The target is an M20/M25/M40 family metallo-hydrolase from Chloroflexota.

Target sequence: MNASSPLGEARRERIVALARDLIRCKSLSGEERDIADVVARAMTALGYDEVKADAPGNVVGRLRPAAPSSEGALLFDSHMDTVAAAGDWTKDPFGGEVSDGRIWGRGASNMKGALAASPCAAAFARQDGRLRRDVLVCASVNIGYYRFCTNAARSAGMLGIPTLGFDPGLETDAHIADESLSLD

Starting minibinder: MKYSIKFFLKDDPSPPIEVRLPSGEVKTAELIGSVSLGDDTWMEFEAEIDESQFSNLFSLFEIFLSALVDR

Modelled complex:
Amino acid sequence: MNASSPLGEARRERIVALARDLIRCKSLSGEERDIADVVARAMTALGYDEVKADAPGNVVGRLRPAAPSSEGALLFDSHMDTVAAAGDWTKDPFGGEVSDGRIWGRGASNMKGALAASPCAAAFARQDGRLRRDVLVCASVNIGYYRFCTNAARSAGMLGIPTLGFDPGLETDAHIADESLSLD
Amino acid sequence: MKYSIKFFLKDDPSPPIEVRLPSGEVKTAELIGSVSLGDDTWMEFEAEIDESQFSNLFSLFEIFLSALVDR
Repeated sequence: MNASSPLGEARRERIVALARDLIRCKSLSGEERDIADVVARAMTALGYDEVKADAPGNVVGRLRPAAPSSEGALLFDSHMDTVAAAGDWTKDPFGGEVSDGRIWGRGASNMKGALAASPCAAAFARQDGRLRRDVLVCASVNIGYYRFCTNAARSAGMLGIPTLGFDPGLETDAHIADESLSLD
Repeated sequence: MKYSIKFFLKDDPSPPIEVRLPSGEVKTAELIGSVSLGDDTWMEFEAEIDESQFSNLFSLFEIFLSALVDR
């Protein structure tokens, strides 16, 4: 067991709760308003110093380190949209069920898990005094073929902040039913 | 199947960002390109990670944490 891990039961439950809330929002491309509201409220509750939405609908939260830093900001960028919940589901694709050591639903693996984990990681690191630079966490929209890099650039322009991003690059088959993410 | 974790650093020639995977392996994000925003150039870094590393919610958390603490 890694003695330096910041995750105890309460923090694990918080990450799971957020992931469930995100899955409960149906968020096809162009329909990210509800999930964006959930992300923004979660960032506020986690103690983010600034939380803003831009005109396209991206949400960006900013956390500052306890001591001022001259280091450039680091940004994680996770998209909010999912593919449609086609196929023969045995679980409610928007139910956020936790069972059998997994969280179930459309987007659980691509990429609402990352969308839940990244804002919590930044917030917990700040709470523990481990941030050395500003961190920006972006939940991004997909508008046509403009994806990660373009959305990050637009978010930076709207906030006036240089953007650093994170893109998992995974393409998930749109027809996979019973999408899930392990909690074990 | 593989995932890519990408980072962008503004005008930073420092060594690539390291992430610690749940297996204990340390991956270095490799420079793969750049993005221009106004007069600034942002260096794009990528670490390729096995899909299995993204299939666990808490392993995702640890990957993000490793990229941001004490840097």

All structures and outcomes here are computed rather than measured, so every statement about binding is a prediction.

## Trial 1

What does F64L do in the binder's second helix? The modelled interface improves. Phe64 lay against the target's Phe76, Ala114, Ala117 and Ser118, and Leu64 keeps the last two as the pose shifts. A smaller hydrophobic side chain may fit more easily against this target helix. The design becomes the template, on which further mutations are made.

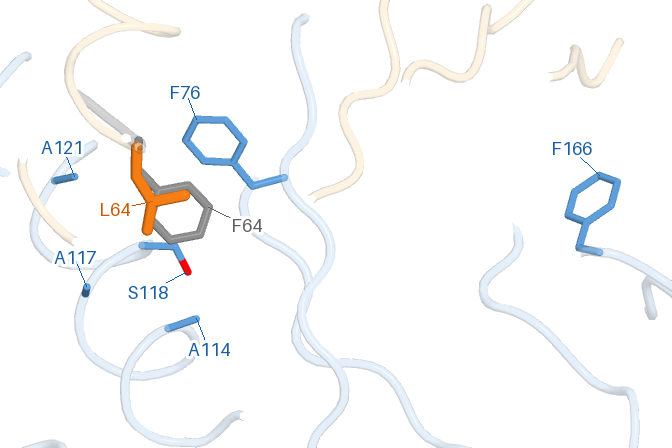
F64L, with the old side chain gray, the new one orange, and target residues including Phe76, Ala117 and Ser118 blue. Each close-up shows one of several predicted models, with close polar atoms joined by dashes; the discussion ignores those that don't recur across predictions.

## Trial 2

How does the same helix take E62Q/L64I/L65P? The predicted loss is large, and the template stays. Gln62 makes no lasting contact, Ile64 trades the target's Ala117 for Ala121, and Pro65 gives up the target's Pro6. Proline tends to disrupt helices, making it a plausible but unproven culprit.

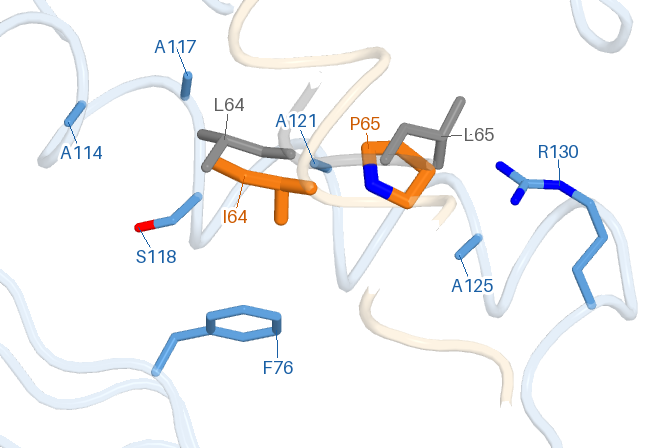
L64I/L65P, with target residues including Ala117, Ser118 and Ala121.

## Trial 3

What follows from S55R/F61A/L65E? Predicted binding is stronger, and all three mutations carry forward. Arg55, in the first helix, hydrogen-bonds to the target's Ser109 and pairs backbones with Ser182. Ala61 sheds most of phenylalanine's packing. Glu65 exchanges nonpolar contacts for a salt bridge to the target's Arg130, despite the like-charged Asp128 nearby. The new polar bonds may outweigh the lost packing.

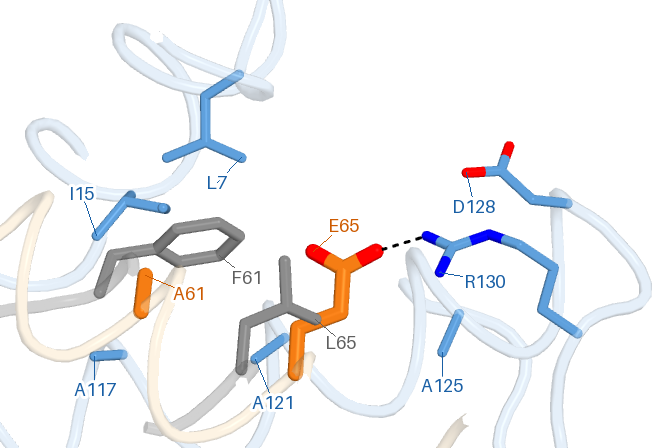
F61A/L65E, with target residues including Ile15, Asp128 and Arg130.

## Trial 4

Where does K10Q/V35E/L68I take the design? It is superior by the score and becomes the template. On the first strand, Gln10 keeps a backbone bond to the target's Ala73 and adds a side-chain one, while Glu35 reaches the target's Arg147. Helical Ile68 leaves Leu131, Arg132 and Val135 of the target for Leu74, retaining Phe76 and Ala122. Any of these changes could contribute.

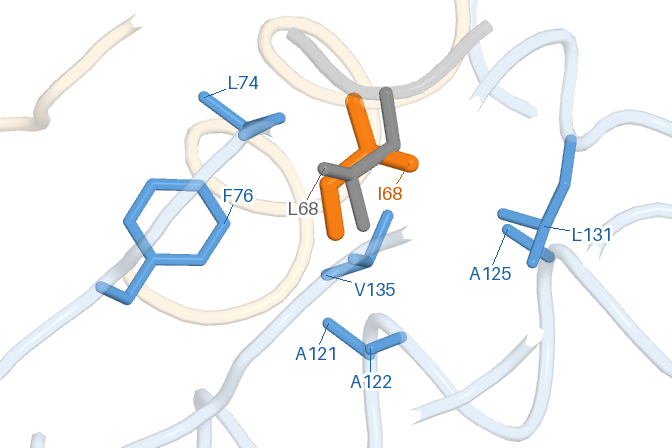
L68I, with target residues including Leu74, Phe76 and Ala122.

## Trial 5

What comes of F58V/S59K/D70Q/R71T, in and just beyond the second helix? The set is predicted to stabilize the complex and joins the template. Val58 retains only the target's Arg12 from phenylalanine's broader footprint, and Lys59 has no steady partner. The backbone of Gln70 now bonds to the target's Arg132, and Thr71 preserves a backbone bond to Arg133. Removing aspartate may also ease helix formation, but no single cause is isolated.

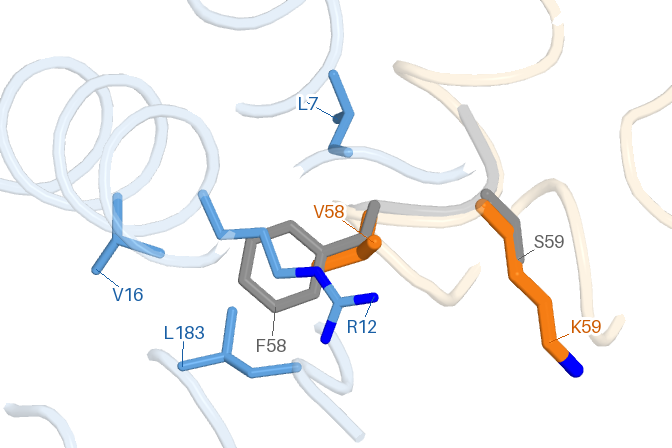
F58V/S59K, with the target's Leu7, Arg12, Val16 and Leu183.

## Trial 6

How does M1H/L60V/L64E fare? It is far inferior by the score and is dropped. No reliable pose emerges, so the new contacts are unknown. In the template, Met1 touches the target's Gly160, Leu60 meets Ala114, and Leu64 rests on Phe76, Ala117 and Ser118. Burying glutamate in that largely nonpolar patch would probably be costly.

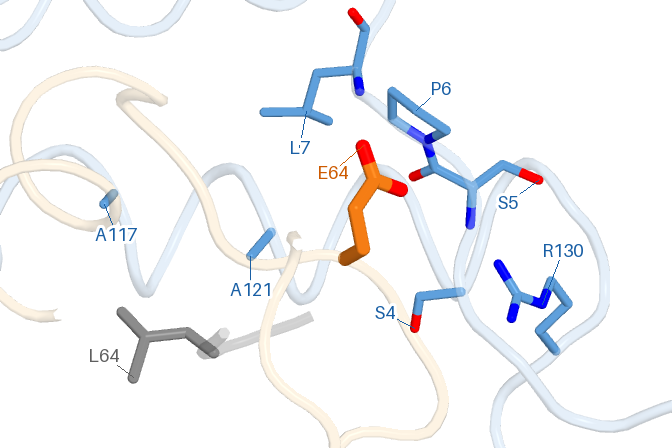
L64E laid onto the template's pose, with target residues including Ala117 and Ala121.

## Trial 7

What is the effect of P22A/F54S/L57N? The modelled interface deteriorates sharply, leaving the template in place. Ala22 loosens a loop's contact with the target's Ser4 and Pro6, and Ser54 leaves Ala156. Leu57 nestled among the target's Ile15, Val16, Gly113, Leu181 and Leu183; Asn57 keeps only Ile15 and loses the backbone bond to Ser182. A polar amide seems poorly suited to this hydrophobic pocket.

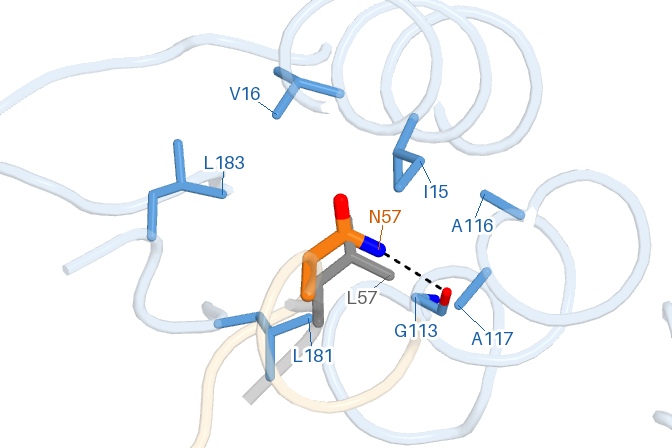
L57N, with target residues including Ile15, Val16, Leu181 and Leu183.

## Trial 8

What happens with R20S/E44L/F54I? Predicted binding is much weaker, so none is kept. Strand positions 20 and 44 have little or no target contact before or after. In the first helix, Ile54 meets the target's Leu164 instead of Ala156. Hydrophobicity alone may be insufficient there, though the strand mutations could also affect the binder's fold.

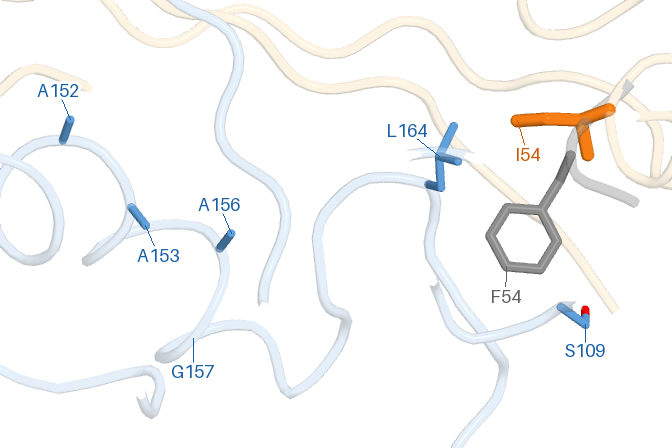
F54I, with target residues including Ala156 and Leu164.

## Trial 9

What about R55H alone? It brings a predicted loss, and Arg55 stays. His55 preserves the backbone bond to the target's Ser182 and even adds packing against Leu170, so the contacts do not explain the result.

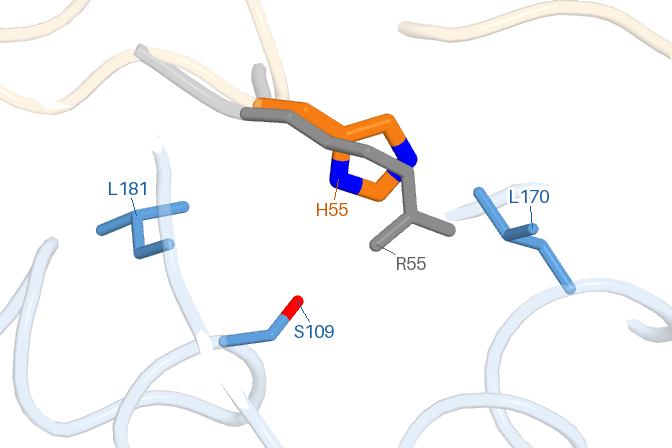
R55H, with the target's Ser109, Leu170 and Leu181.

## Trial 10

How does the complex respond to S4M/P22H/F54L/E62K? These mutations are predicted to destabilize it greatly and are discarded. Met4 only grazes the target. His22 loses proline's contacts with the target's Ser4 and Pro6, and Leu54 leaves Ala156. Lys62 still touches the target's Leu7 but lacks glutamate's hydrogen bond to its backbone, as well as the packing on Pro6. Several small losses may add up.

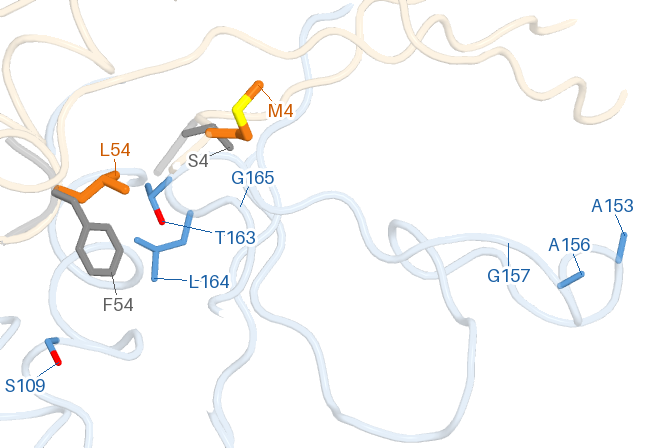
F54L/S4M, with target residues including Ala156, Leu164 and Gly165.

## Trial 11

Where does R20L/F54M/V69L land? It is inferior by the score, and the template holds. Leu20 has no steady partner, and Leu69 meets the target's Arg130 just as valine did. Met54 gives up the target's Ala156 and merely brushes Leu181, perhaps because a flexible chain cannot stand in for a flat ring. The binder's Gln70 also loses its backbone bond.

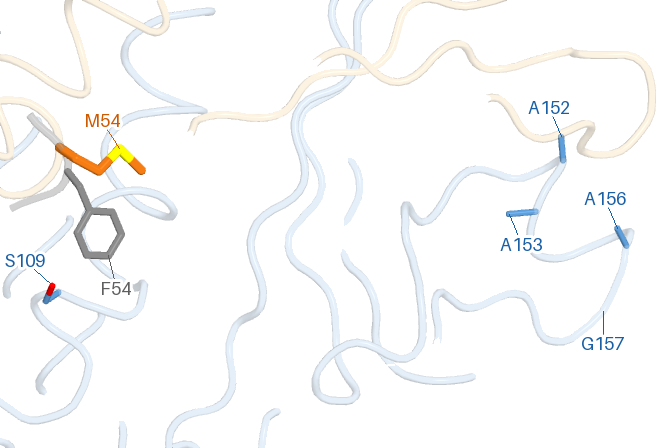
F54M, with target residues including Ala153 and Ala156.

## Trial 12

What does Y3H/F8L/R55I bring? A large predicted loss, so it is set aside. Position 3 hardly touches the target either way. On the first strand, Leu8 keeps the backbone pairing with the target's Leu75 but loses Phe148, and Ile55 lacks the backbone bond to Ser182. Either the missing aromatic contact or the missing bond could matter.

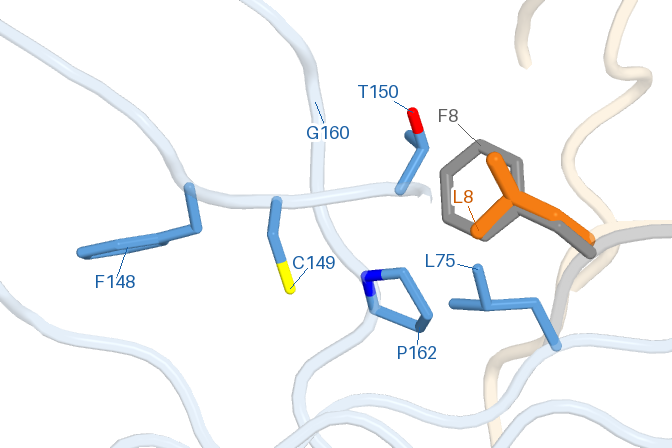
F8L, with target residues including Leu75 and Phe148.

## Trial 13

What results from M1F/F8W/N56Q? The modelled interface deteriorates markedly, and the template is unchanged. Phe1 loses the target's Gly160, while Trp8 holds Leu75 but not Phe148, suggesting that not every ring fits. Between the binder's helices, the longer Gln56 touches the target's Asp184 and forfeits asparagine's hydrogen bond to Ser182.

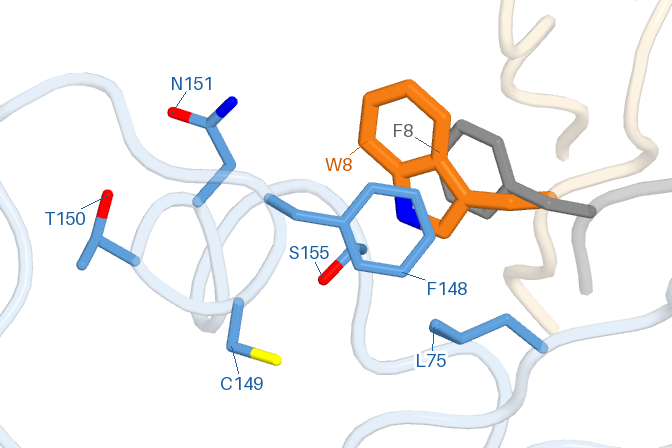
F8W, with target residues including Leu75 and Phe148.

## Trial 14

What does L57F do by itself at the start of the second helix? Predicted binding is far weaker, and leucine stays. Phe57 keeps all of leucine's partners, but the pose shifts and the binder's Glu62 stops packing against the target's Leu7. The ring may be too bulky for the pocket, although the contacts alone do not account for so large a loss.

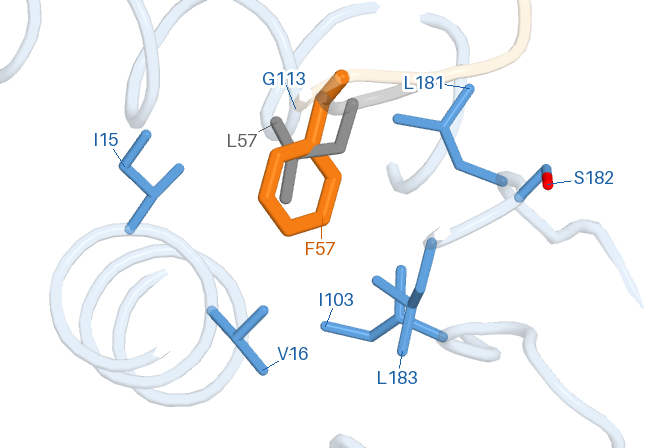
L57F, with target residues including Ile15, Val16, Leu181 and Leu183.

## Trial 15

How does F8Y/E35K/F54N compare with the template? It is inferior by the score and is not adopted. Tyr8 retains the target's Leu75 and Phe148, whereas Lys35 and Asn54 have no stable contacts. Lysine may be repelled by the target's Arg147, and asparagine cannot offer phenylalanine's nonpolar face to Ala156. The binder's Arg55 also loses its backbone bond.

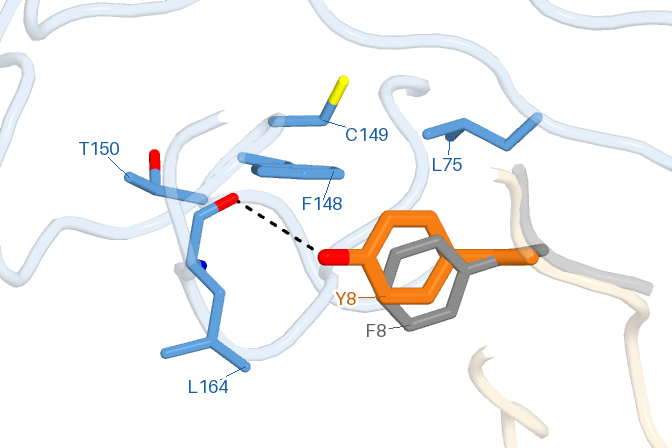
F8Y, with target residues including Leu75 and Phe148.

## What the target wants

The best design is that of trial 5, far superior to the start by the score and with a confidently predicted interface. It combines F64L, S55R/F61A/L65E, K10Q/V35E/L68I and F58V/S59K/D70Q/R71T.

Final sequence: MKYSIKFFLQDDPSPPIEVRLPSGEVKTAELIGSESLGDDTWMEFEAEIDESQFRNLVKLAEILESAIVQT

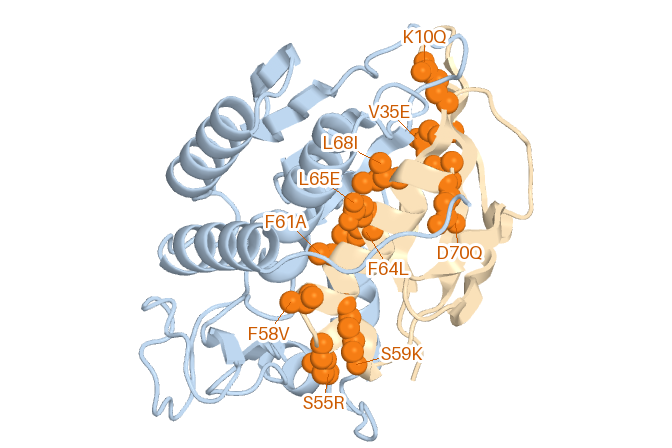
The final complex, with the target pale blue, the binder pale orange and side chains that differ from the start as orange spheres.

The predictions favor medium-sized aliphatic side chains along the binder's second helix: Leu57 in the pocket around the target's Ile15 and Leu181, Leu64 against Ala117 and Ser118, and Ile68 against Leu74 and Phe76. Leucine beats phenylalanine at both 57 and 64 in single mutations, and the best design manages with small residues at 58 and 61.

Elsewhere, rings appear useful: binder Phe8 against the target's Leu75 and Phe148, and binder Phe54 against Ala156. Every replacement at these positions accompanies a predicted loss, though always alongside other mutations.

Polar contacts complete the modelled interface. Binder residues 8 and 10 pair backbones with the target's Leu75 and Ala73, residues 55 to 57 bond to Ser182, and Glu62 bonds to Leu7. Binder Glu65 and Asp12 form salt bridges with the target's Arg130 and Arg133, and arginine is preferred to histidine at binder position 55.

The predictions argue against extra bulk at 57 and, less directly, against polar or charged side chains at 57 and 64, proline within the second helix, and changes that give up these hydrogen bonds.